# Designing a helical binder for a DNA repair methyltransferase

The target is a methylated-DNA--[protein]-cysteine S-methyltransferase from Verrucomicrobiota, or possibly one domain of it.

Target sequence: MPHTLFPTPFGTCGIAWNDQGLTGVQFPEDPPEHTEKRLVTRTGSEGPGEPPPWVRESIADIQSILAGTARSPAKPRLDWSRVGEFQRKVYEAAMRIPPGQTRTYGDLAREVGLGPTGARAVGHAMGTNPWVLLMPCHRVVGANGKLVGFSASGGKHTKSRLLAIEQGDFFA

Starting binder, a 76-residue minibinder: SAELAFYAESARALLRLMERHERRYRERKRRKAADGDDDDDDDEEEYESIFNAFAKAFERNLKKFQRLLKELLKAQ

Predicted complex (target, then binder):
Amino acid sequence: MPHTLFPTPFGTCGIAWNDQGLTGVQFPEDPPEHTEKRLVTRTGSEGPGEPPPWVRESIADIQSILAGTARSPAKPRLDWSRVGEFQRKVYEAAMRIPPGQTRTYGDLAREVGLGPTGARAVGHAMGTNPWVLLMPCHRVVGANGKLVGFSASGGKHTKSRLLAIEQGDFFA
Amino acid sequence: SAELAFYAESARALLRLMERHERRYRERKRRKAADGDDDDDDDEEEYESIFNAFAKAFERNLKKFQRLLKELLKAQ
Repeated sequence: MPHTLFPTPFGTCGIAWNDQGLTGVQFPEDPPEHTEKRLVTRTGSEGPGEPPPWVRESIADIQSILAGTARSPAKPRLDWSRVGEFQRKVYEAAMRIPPGQTRTYGDLAREVGLGPTGARAVGHAMGTNPWVLLMPCHRVVGANGKLVGFSASGGKHTKSRLLAIEQGDFFA
Repeated sequence: SAELAFYAESARALLRLMERHERRYRERKRRKAADGDDDDDDDEEEYESIFNAFAKAFERNLKKFQRLLKELLKAQ
């Protein structure tokens, strides 16, 4: 189960995969050497490897999205066996949110058939997202637009930056 | 080189993001002023935070481009 590092306009990111799909995406950490360490810890990667064409496609998607030249990835291949059935339902619902739009944790809870207290479970699923950006947890926010809760992408400042990149085209 | 081109294109992309972000903020302020609502200082703080993050990323990419360019010229 290999991984690789790749540059983006915001710094070095990491990506890991297996024969079934992507196992994780890691945004730049500070200091930068933490990026690879956290990716390996989260995914169990056995070491660096050469990305196959379908992984290179996801790398290019991430690079283009972060550069503001693309808004959505082209159907990434994700290893769904690494997440539970509930997480999968929530992530697939989040992946239907168009770029530049948001939903609340409660909205997603209702969409997947949970009762009034389901927003907390959705929030936990967003915080454990293995595939930041490709699974757009930054588009899921608290009530009143508050950036409550955490994403695996490094907190509310990362969410705000990603939303700003997506919403620039929304007002044209 | 491919690496040199990447950092040049990244810096250019960040300039476009900063310009777009500033334009959106000015339009929002114009719209709020027309409605008589002028009290949202949280929007200004968030705008500046995002702009500064883009500007730092721009500076980082430009420095990497300059370093690689120096290395290329030295090799000649």

The site brings together the target's P7 to F10 segment, a patch around A67, and the helix carrying H157 to I165 with the tail that follows it. The binder lays two helices against this surface.

Nothing here was measured at the bench: every structure and effect comes from computational prediction. Each trial mutates the parent, the best design so far, and is compared with it.

## The target's C-terminal helix and tail

What verdict would you give R16I/L17A/I50V/R60K for binding the target? Strongly unfavourable; predicted binding drops sharply. In the parent, binder L17 rests on target I165 and binder I50 on target S160 and A164, while the two arginines only graze the target. Shortening both hydrophobic side chains may leave gaps, but the variant has no reliable pose in which to check.

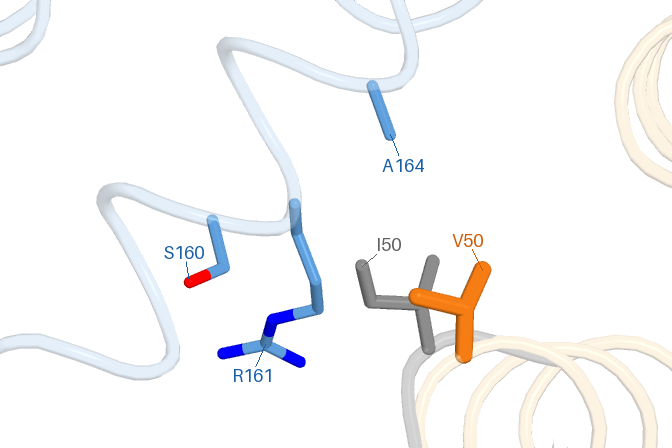
Binder I50V, overlaid on the parent's pose near target S160, R161 and A164, with the old side chain gray, the new one orange and target residues blue. In every panel, a dashed line is a polar contact in that particular model; some don't hold up in repeat predictions, and the text doesn't count them.

Is E9A/E46L likely to hurt the interaction? Yes, it is predicted to hurt badly, and no dependable complex emerges. Binder E9 has no lasting target contact, whereas binder E46 hydrogen-bonds to target S160. Leucine cannot make that bond, but this pair does not establish that position 46 must be polar.

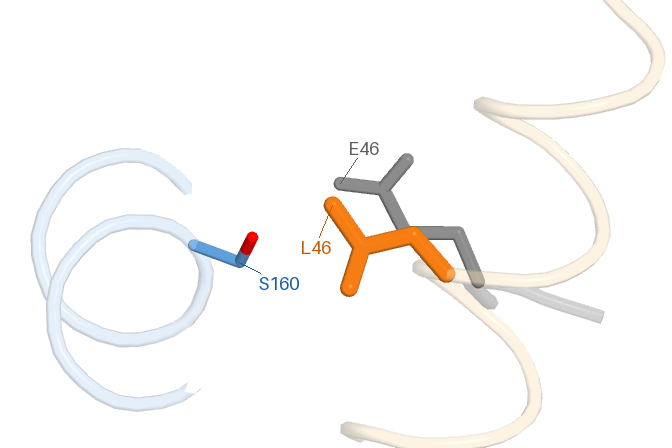
Binder E46L, overlaid on the parent's pose beside target S160.

Gain, loss or no change from R28Y/S49N? A predicted gain, and this variant becomes the parent. Binder R28 has no steady partner, but Y28 lies against F171 in the target's tail, a natural pairing of aromatic rings. Binder position 49 only brushes target H157 before and after, and binder R20 picks up a hydrogen bond to the backbone of target I165. The tyrosine is a plausible cause, though it is not tested alone.

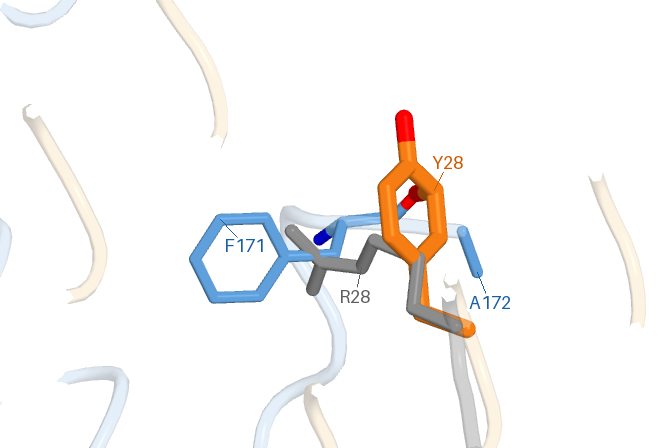
Binder R28Y with target F171 and A172.

Would A53W strengthen the binder's grip? Yes, modelled binding improves, and the mutation is kept. On the binder's second helix, alanine reaches only target R161, while tryptophan spans target F10, F27, R161 and I165. Its broad ring appears to fill a largely hydrophobic space that a methyl group leaves open. Nearby, binder E46 gains a hydrogen bond to target H157 and packing against S160, and binder N49 settles against that same histidine.

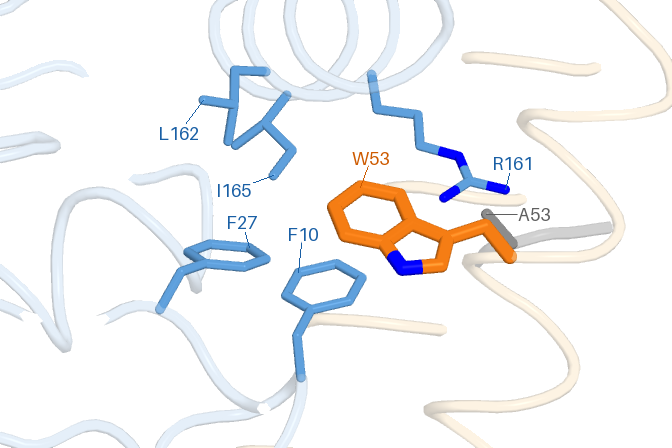
Binder A53W among target F10, F27, R161, L162 and I165.

## The rim and the flanking contacts

Does the Y47F variant gain or lose affinity? Neither; predicted affinity is about the same, so the parent stays. Binder Y47 just skims target F171, and phenylalanine holds no steady contact. The hydroxyl seems to contribute little in this parent.

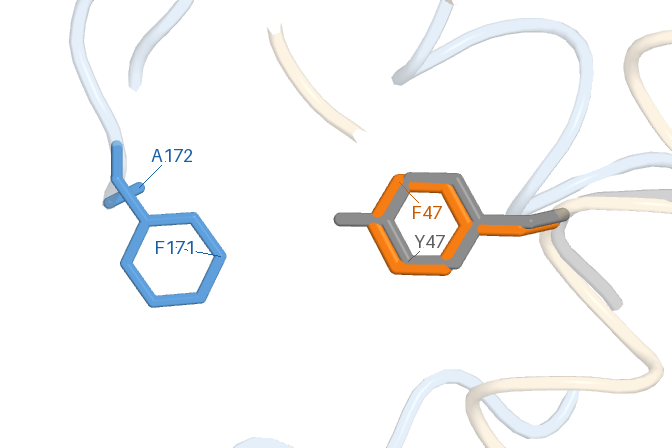
Binder Y47F near target F171 and A172.

How would you judge A55K? Neutral; computed binding is essentially flat, and the mutation is not kept. Neither alanine nor lysine at this second-helix position engages the target, so the added charge has no evident partner there.

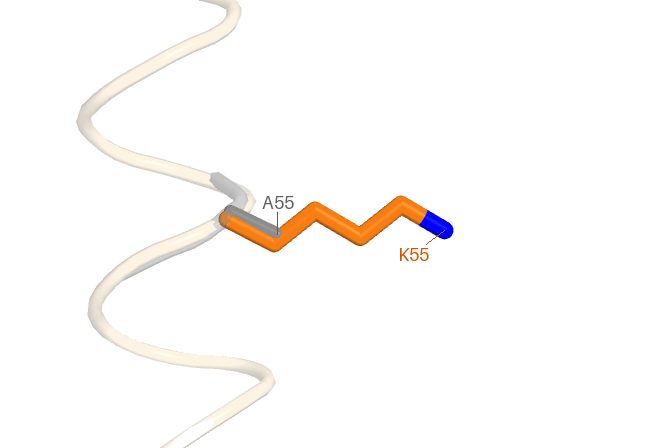
Binder A55K, with no target residue close enough to draw.

Should we expect Y7F/S10T/R20Y/Y47F to harm the interaction? Yes, the predicted harm is severe, with no trustworthy pose. In the parent, binder R20 hydrogen-bonds to the backbone of target A164 and I165 and lies along Q167. Arginine suits the exposed carbonyls at a helix end, and tyrosine could hardly reproduce those bonds. However, S10T also adds a branch against target P9, and Y7F alters a glancing contact with target P7. Y47F is neutral alone, which points toward the other three.

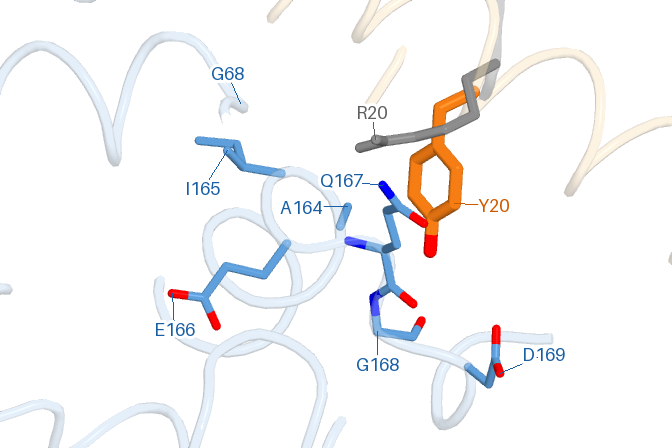
Binder R20Y, overlaid on the parent's pose near target G68 and A164 to D169.

Does L4I/L14T/E46L/E48K bring a gain, a loss or no change? A predicted gain, and all four mutations pass into the new parent. Binder position 46 gives up hydrogen bonds to target H157 and S160 and, as leucine, meets target F171. Binder H21 and Y25 gather on that ring too. The smaller binder T14 keeps target F10 but lets go of P9, and binder L17 now reaches target F10. Binder positions 4 and 48 remain out of contact.

Enclosing F171 may repay the lost hydrogen bonds, though no single mutation can be credited. E46L also appears in the unfavourable E9A/E46L pair, so its value may depend on its neighbours, such as the since-added Y28.

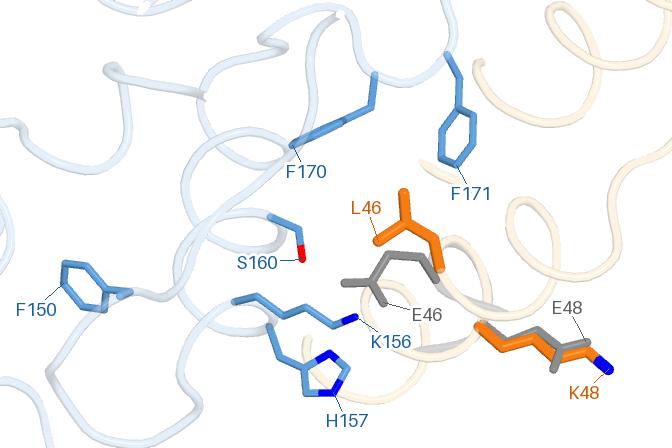
Binder E46L and E48K with target F150, K156, H157, S160, F170 and F171.

## The centre of the interface

Would Y47E/W53D tighten the binder's hold? No, it is predicted to weaken it, and the parent stands. Binder D53 forms a salt bridge with target R161 but gives up the tryptophan's packing against target F10, F27 and I165. Binder position 47, by now resting on target F171, keeps that contact as glutamate. Binder R24 loses its salt bridge to target D169, and binder R31 its hydrogen bonds to the backbone of target F171 and A172. One new charge pair seems a poor exchange for all this.

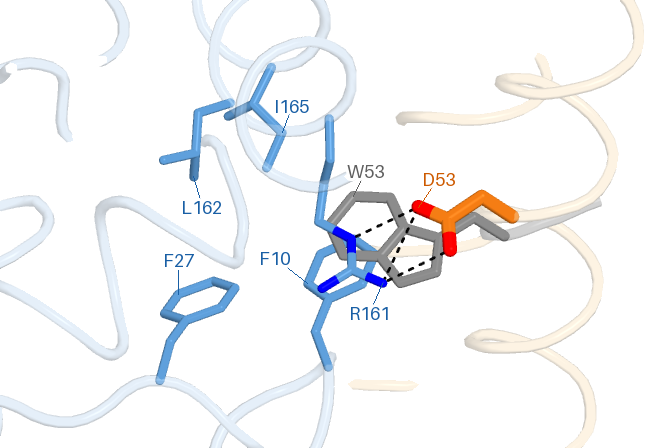
Binder W53D among target F10, F27, R161, L162 and I165.

Is affinity gained or lost with T14S/L17F/R20Q/N61T? Much is lost in the prediction, which finds no convincing pose. All four binder positions touch the target in the parent: T14 and L17 cover target F10, R20 bonds to the end of the target's helix, and N61 hydrogen-bonds to the backbone of target P9. Phenylalanine may crowd the centre while the shorter polar side chains fall short of their partners, but these effects cannot be separated.

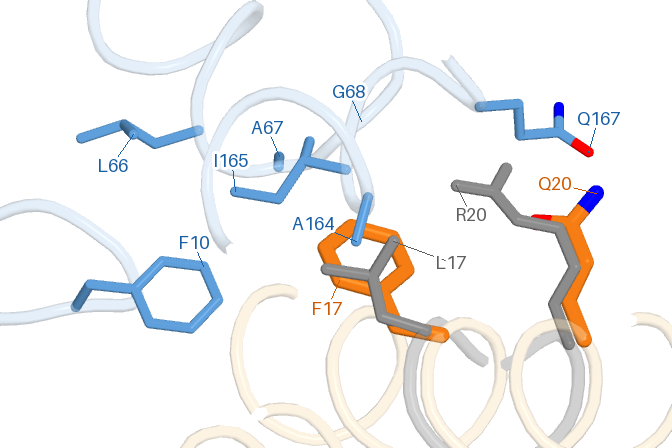
Binder L17F and R20Q, overlaid on the parent's pose near target F10, L66 to G68, A164, I165 and Q167.

What is your verdict on F6V/R31N/N49Y/F54Y? Very unfavourable; expected binding falls steeply and the binder's placement becomes uncertain. In the parent, binder F54 sits on target F10, A164 and I165, a nonpolar patch where a hydroxyl could go unsatisfied. The other mutations remove binder F6's ring from target P7, T8 and Q63, shorten binder R31 at the tail, and replace binder N49, which hydrogen-bonds to target H157 and R161. Any of these could contribute.

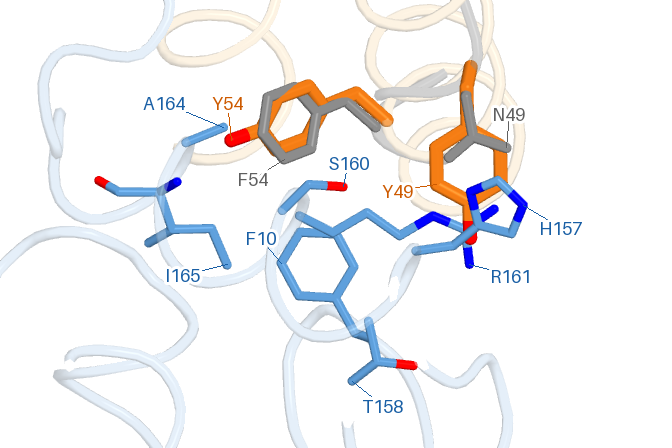
Binder F54Y and N49Y, overlaid on the parent's pose near target F10, H157, T158, S160, R161, A164 and I165.

## Along the binder's two helices

Is L72A/L73E likely to damage the interaction? No, predicted binding stays about level, and the parent is retained. Both positions lie near the end of the binder's second helix and have no steady target contact before or after. Binder T14 gains a contact with target P9, without apparent benefit.

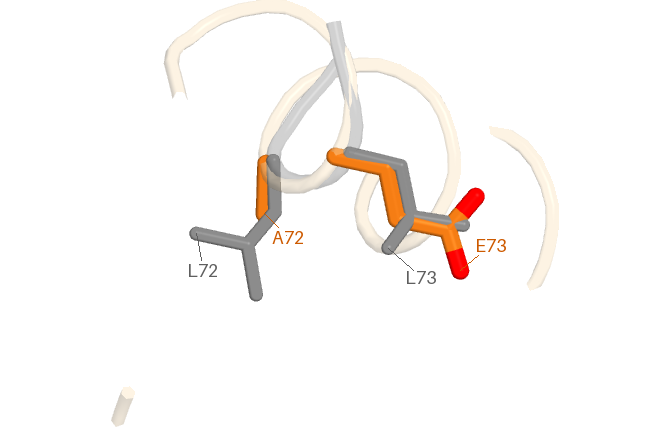
Binder L72A and L73E, with no target residue near enough to show.

Gain, loss or no change from F6Y/R24P/W53F/R60Q? A large predicted loss. Binder Y6 adds a hydrogen bond to the backbone of target P7 but no longer touches Q63. Binder F53 keeps target F10 and R161 without reaching F27 or I165. Proline at binder position 24 removes the contact with target Q167 and the salt bridge to D169, and may distort the first helix. Binder Q60 loses only a faint touch on target F10.

Elsewhere, binder H21 moves from target F171 to A164, binder L17 leaves target F10, and binder R20 no longer lies along target Q167. The smaller ring and the proline are both reasonable suspects.

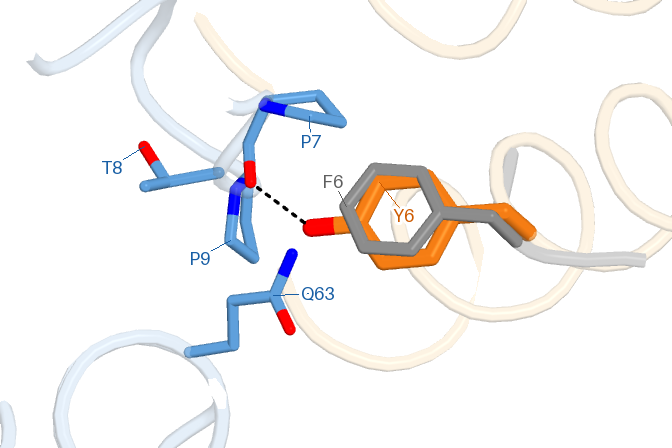
Binder F6Y with target P7, T8, P9 and Q63.

Would Y7I/Y25V give the binder a firmer grip? No, the modelled grip is far weaker, with no credible pose. In the parent, binder Y25 helps surround target F171, while binder Y7 is only marginally in touch with target P7. Valine may be too short to reach F171. Both replacements also branch close to the backbone, which could make the first helix less stable.

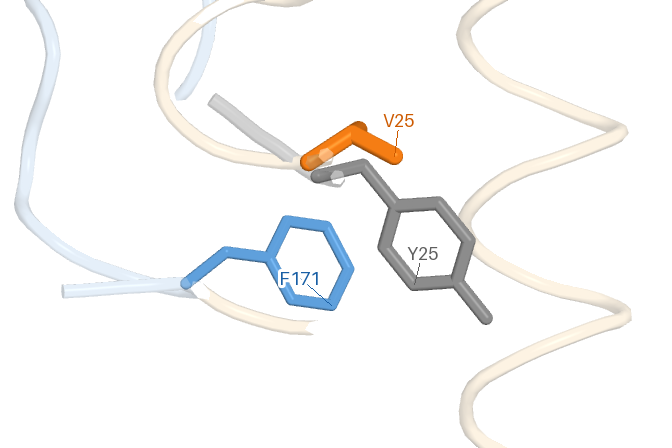
Binder Y25V, overlaid on the parent's pose beside target F171.

Does T14N/I50L raise or lower affinity? It lowers predicted affinity, so the parent remains. Binder N14 trades packing on target F10 for a hydrogen bond to the backbone of target P9, and binder L50 touches the same target S160, R161 and A164 as isoleucine does. The pose shifts: binder A13, R16 and L17 meet target F170, while binder L17 leaves target F10 and binder R20 loses its bond to target I165 and its contact with Q167. The new contacts apparently do not replace the old ones.

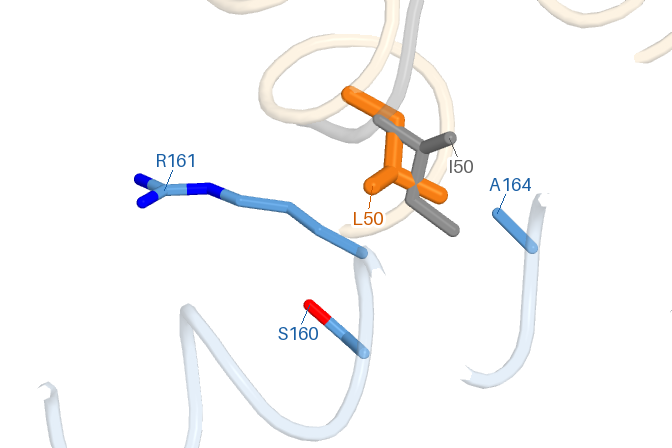
Binder I50L against target S160, R161 and A164.

How would you rate F6L/Y25L/Y47H/I50A? Strongly unfavourable; computed binding falls a long way, and no pose can be trusted. The mutations shrink binder F6 against target P7, T8 and Q63, two binder tyrosines around target F171, and binder I50 against the target's helix. A combined loss of packing is the likely explanation.

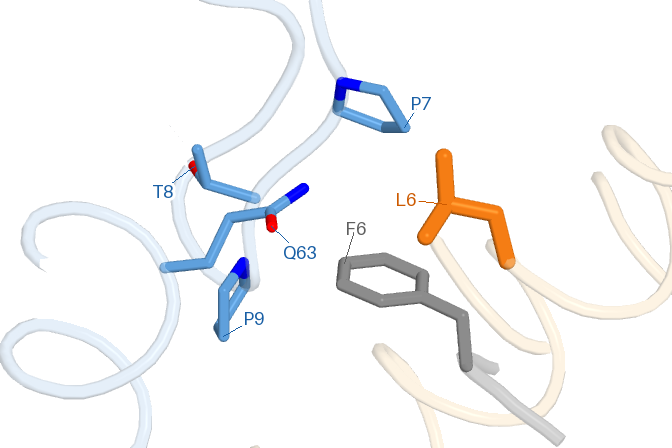
Binder F6L, overlaid on the parent's pose near target P7, T8, P9 and Q63.

Would you expect A57Y to hurt the interaction? Yes, it is predicted to hurt greatly, leaving no reliable complex. Binder A57 already touches target F10 with just a methyl group, so there is probably no room for a tyrosine ring. Here the single mutation accounts for the result.

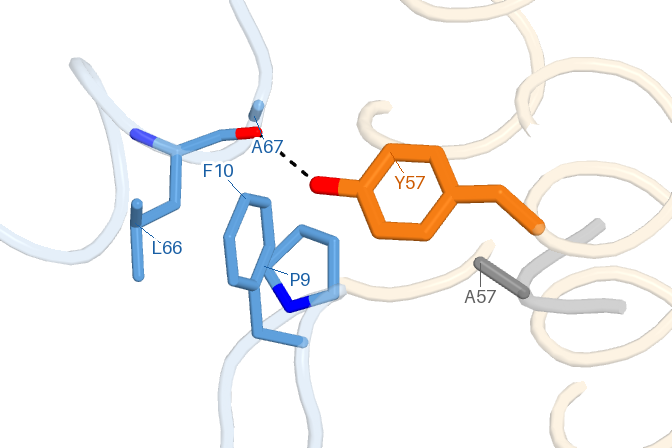
Binder A57Y, overlaid on the parent's pose near target P9, F10, L66 and A67.

## The binding surface as a whole

The best design comes from the eighth trial and carries L4I/L14T/R28Y/E46L/E48K/S49N/A53W relative to the start. It is predicted to bind far better than the starting binder, with a confidently modelled interface.

Final sequence: SAEIAFYAESARATLRLMERHERRYREYKRRKAADGDDDDDDDEELYKNIFNWFAKAFERNLKKFQRLLKELLKAQ

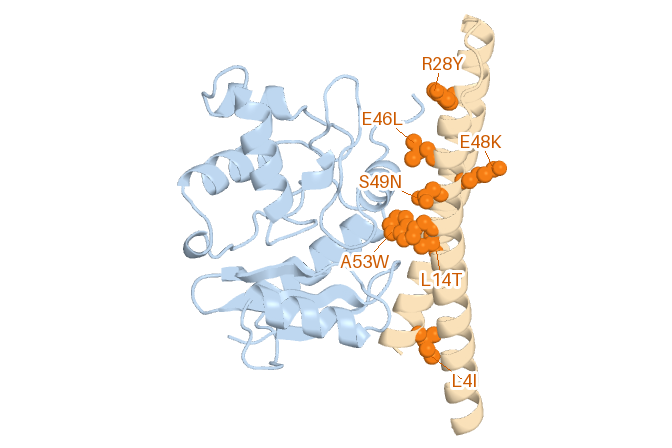
The final complex, with the target pale blue, the binder pale orange and side chains that differ from the start shown as orange spheres.

The predictions favour close packing around two target phenylalanines. Target F10 is covered by binder T14, L17, W53, F54 and A57, with binder I50 nearby on the target's helix. Single mutations give the clearest guidance: a large aromatic at binder position 53, where tryptophan also reaches target F27, and a small side chain at 57. Target F171 is surrounded by binder H21, Y25, Y28, D43, L46 and Y47, which suggests keeping rings and nonpolar bulk there.

At the edges, the favoured design has an aromatic at binder position 6 over target P7 and T8. Long binder arginines at 20, 24 and 31 reach the target's backbone and D169, while binder asparagines at 49 and 61 bond to target H157 and R161 and to the backbone of target P9. The evidence for these comes from contacts and grouped mutations, so it is less certain.

The predictions argue against bulk at binder position 57 and, more tentatively, against shrinking the packing residues, placing proline in the first helix, or trading packing for a lone hydrogen bond or salt bridge. The mutations tried at binder positions 55, 72 and 73, away from the target, make little predicted difference.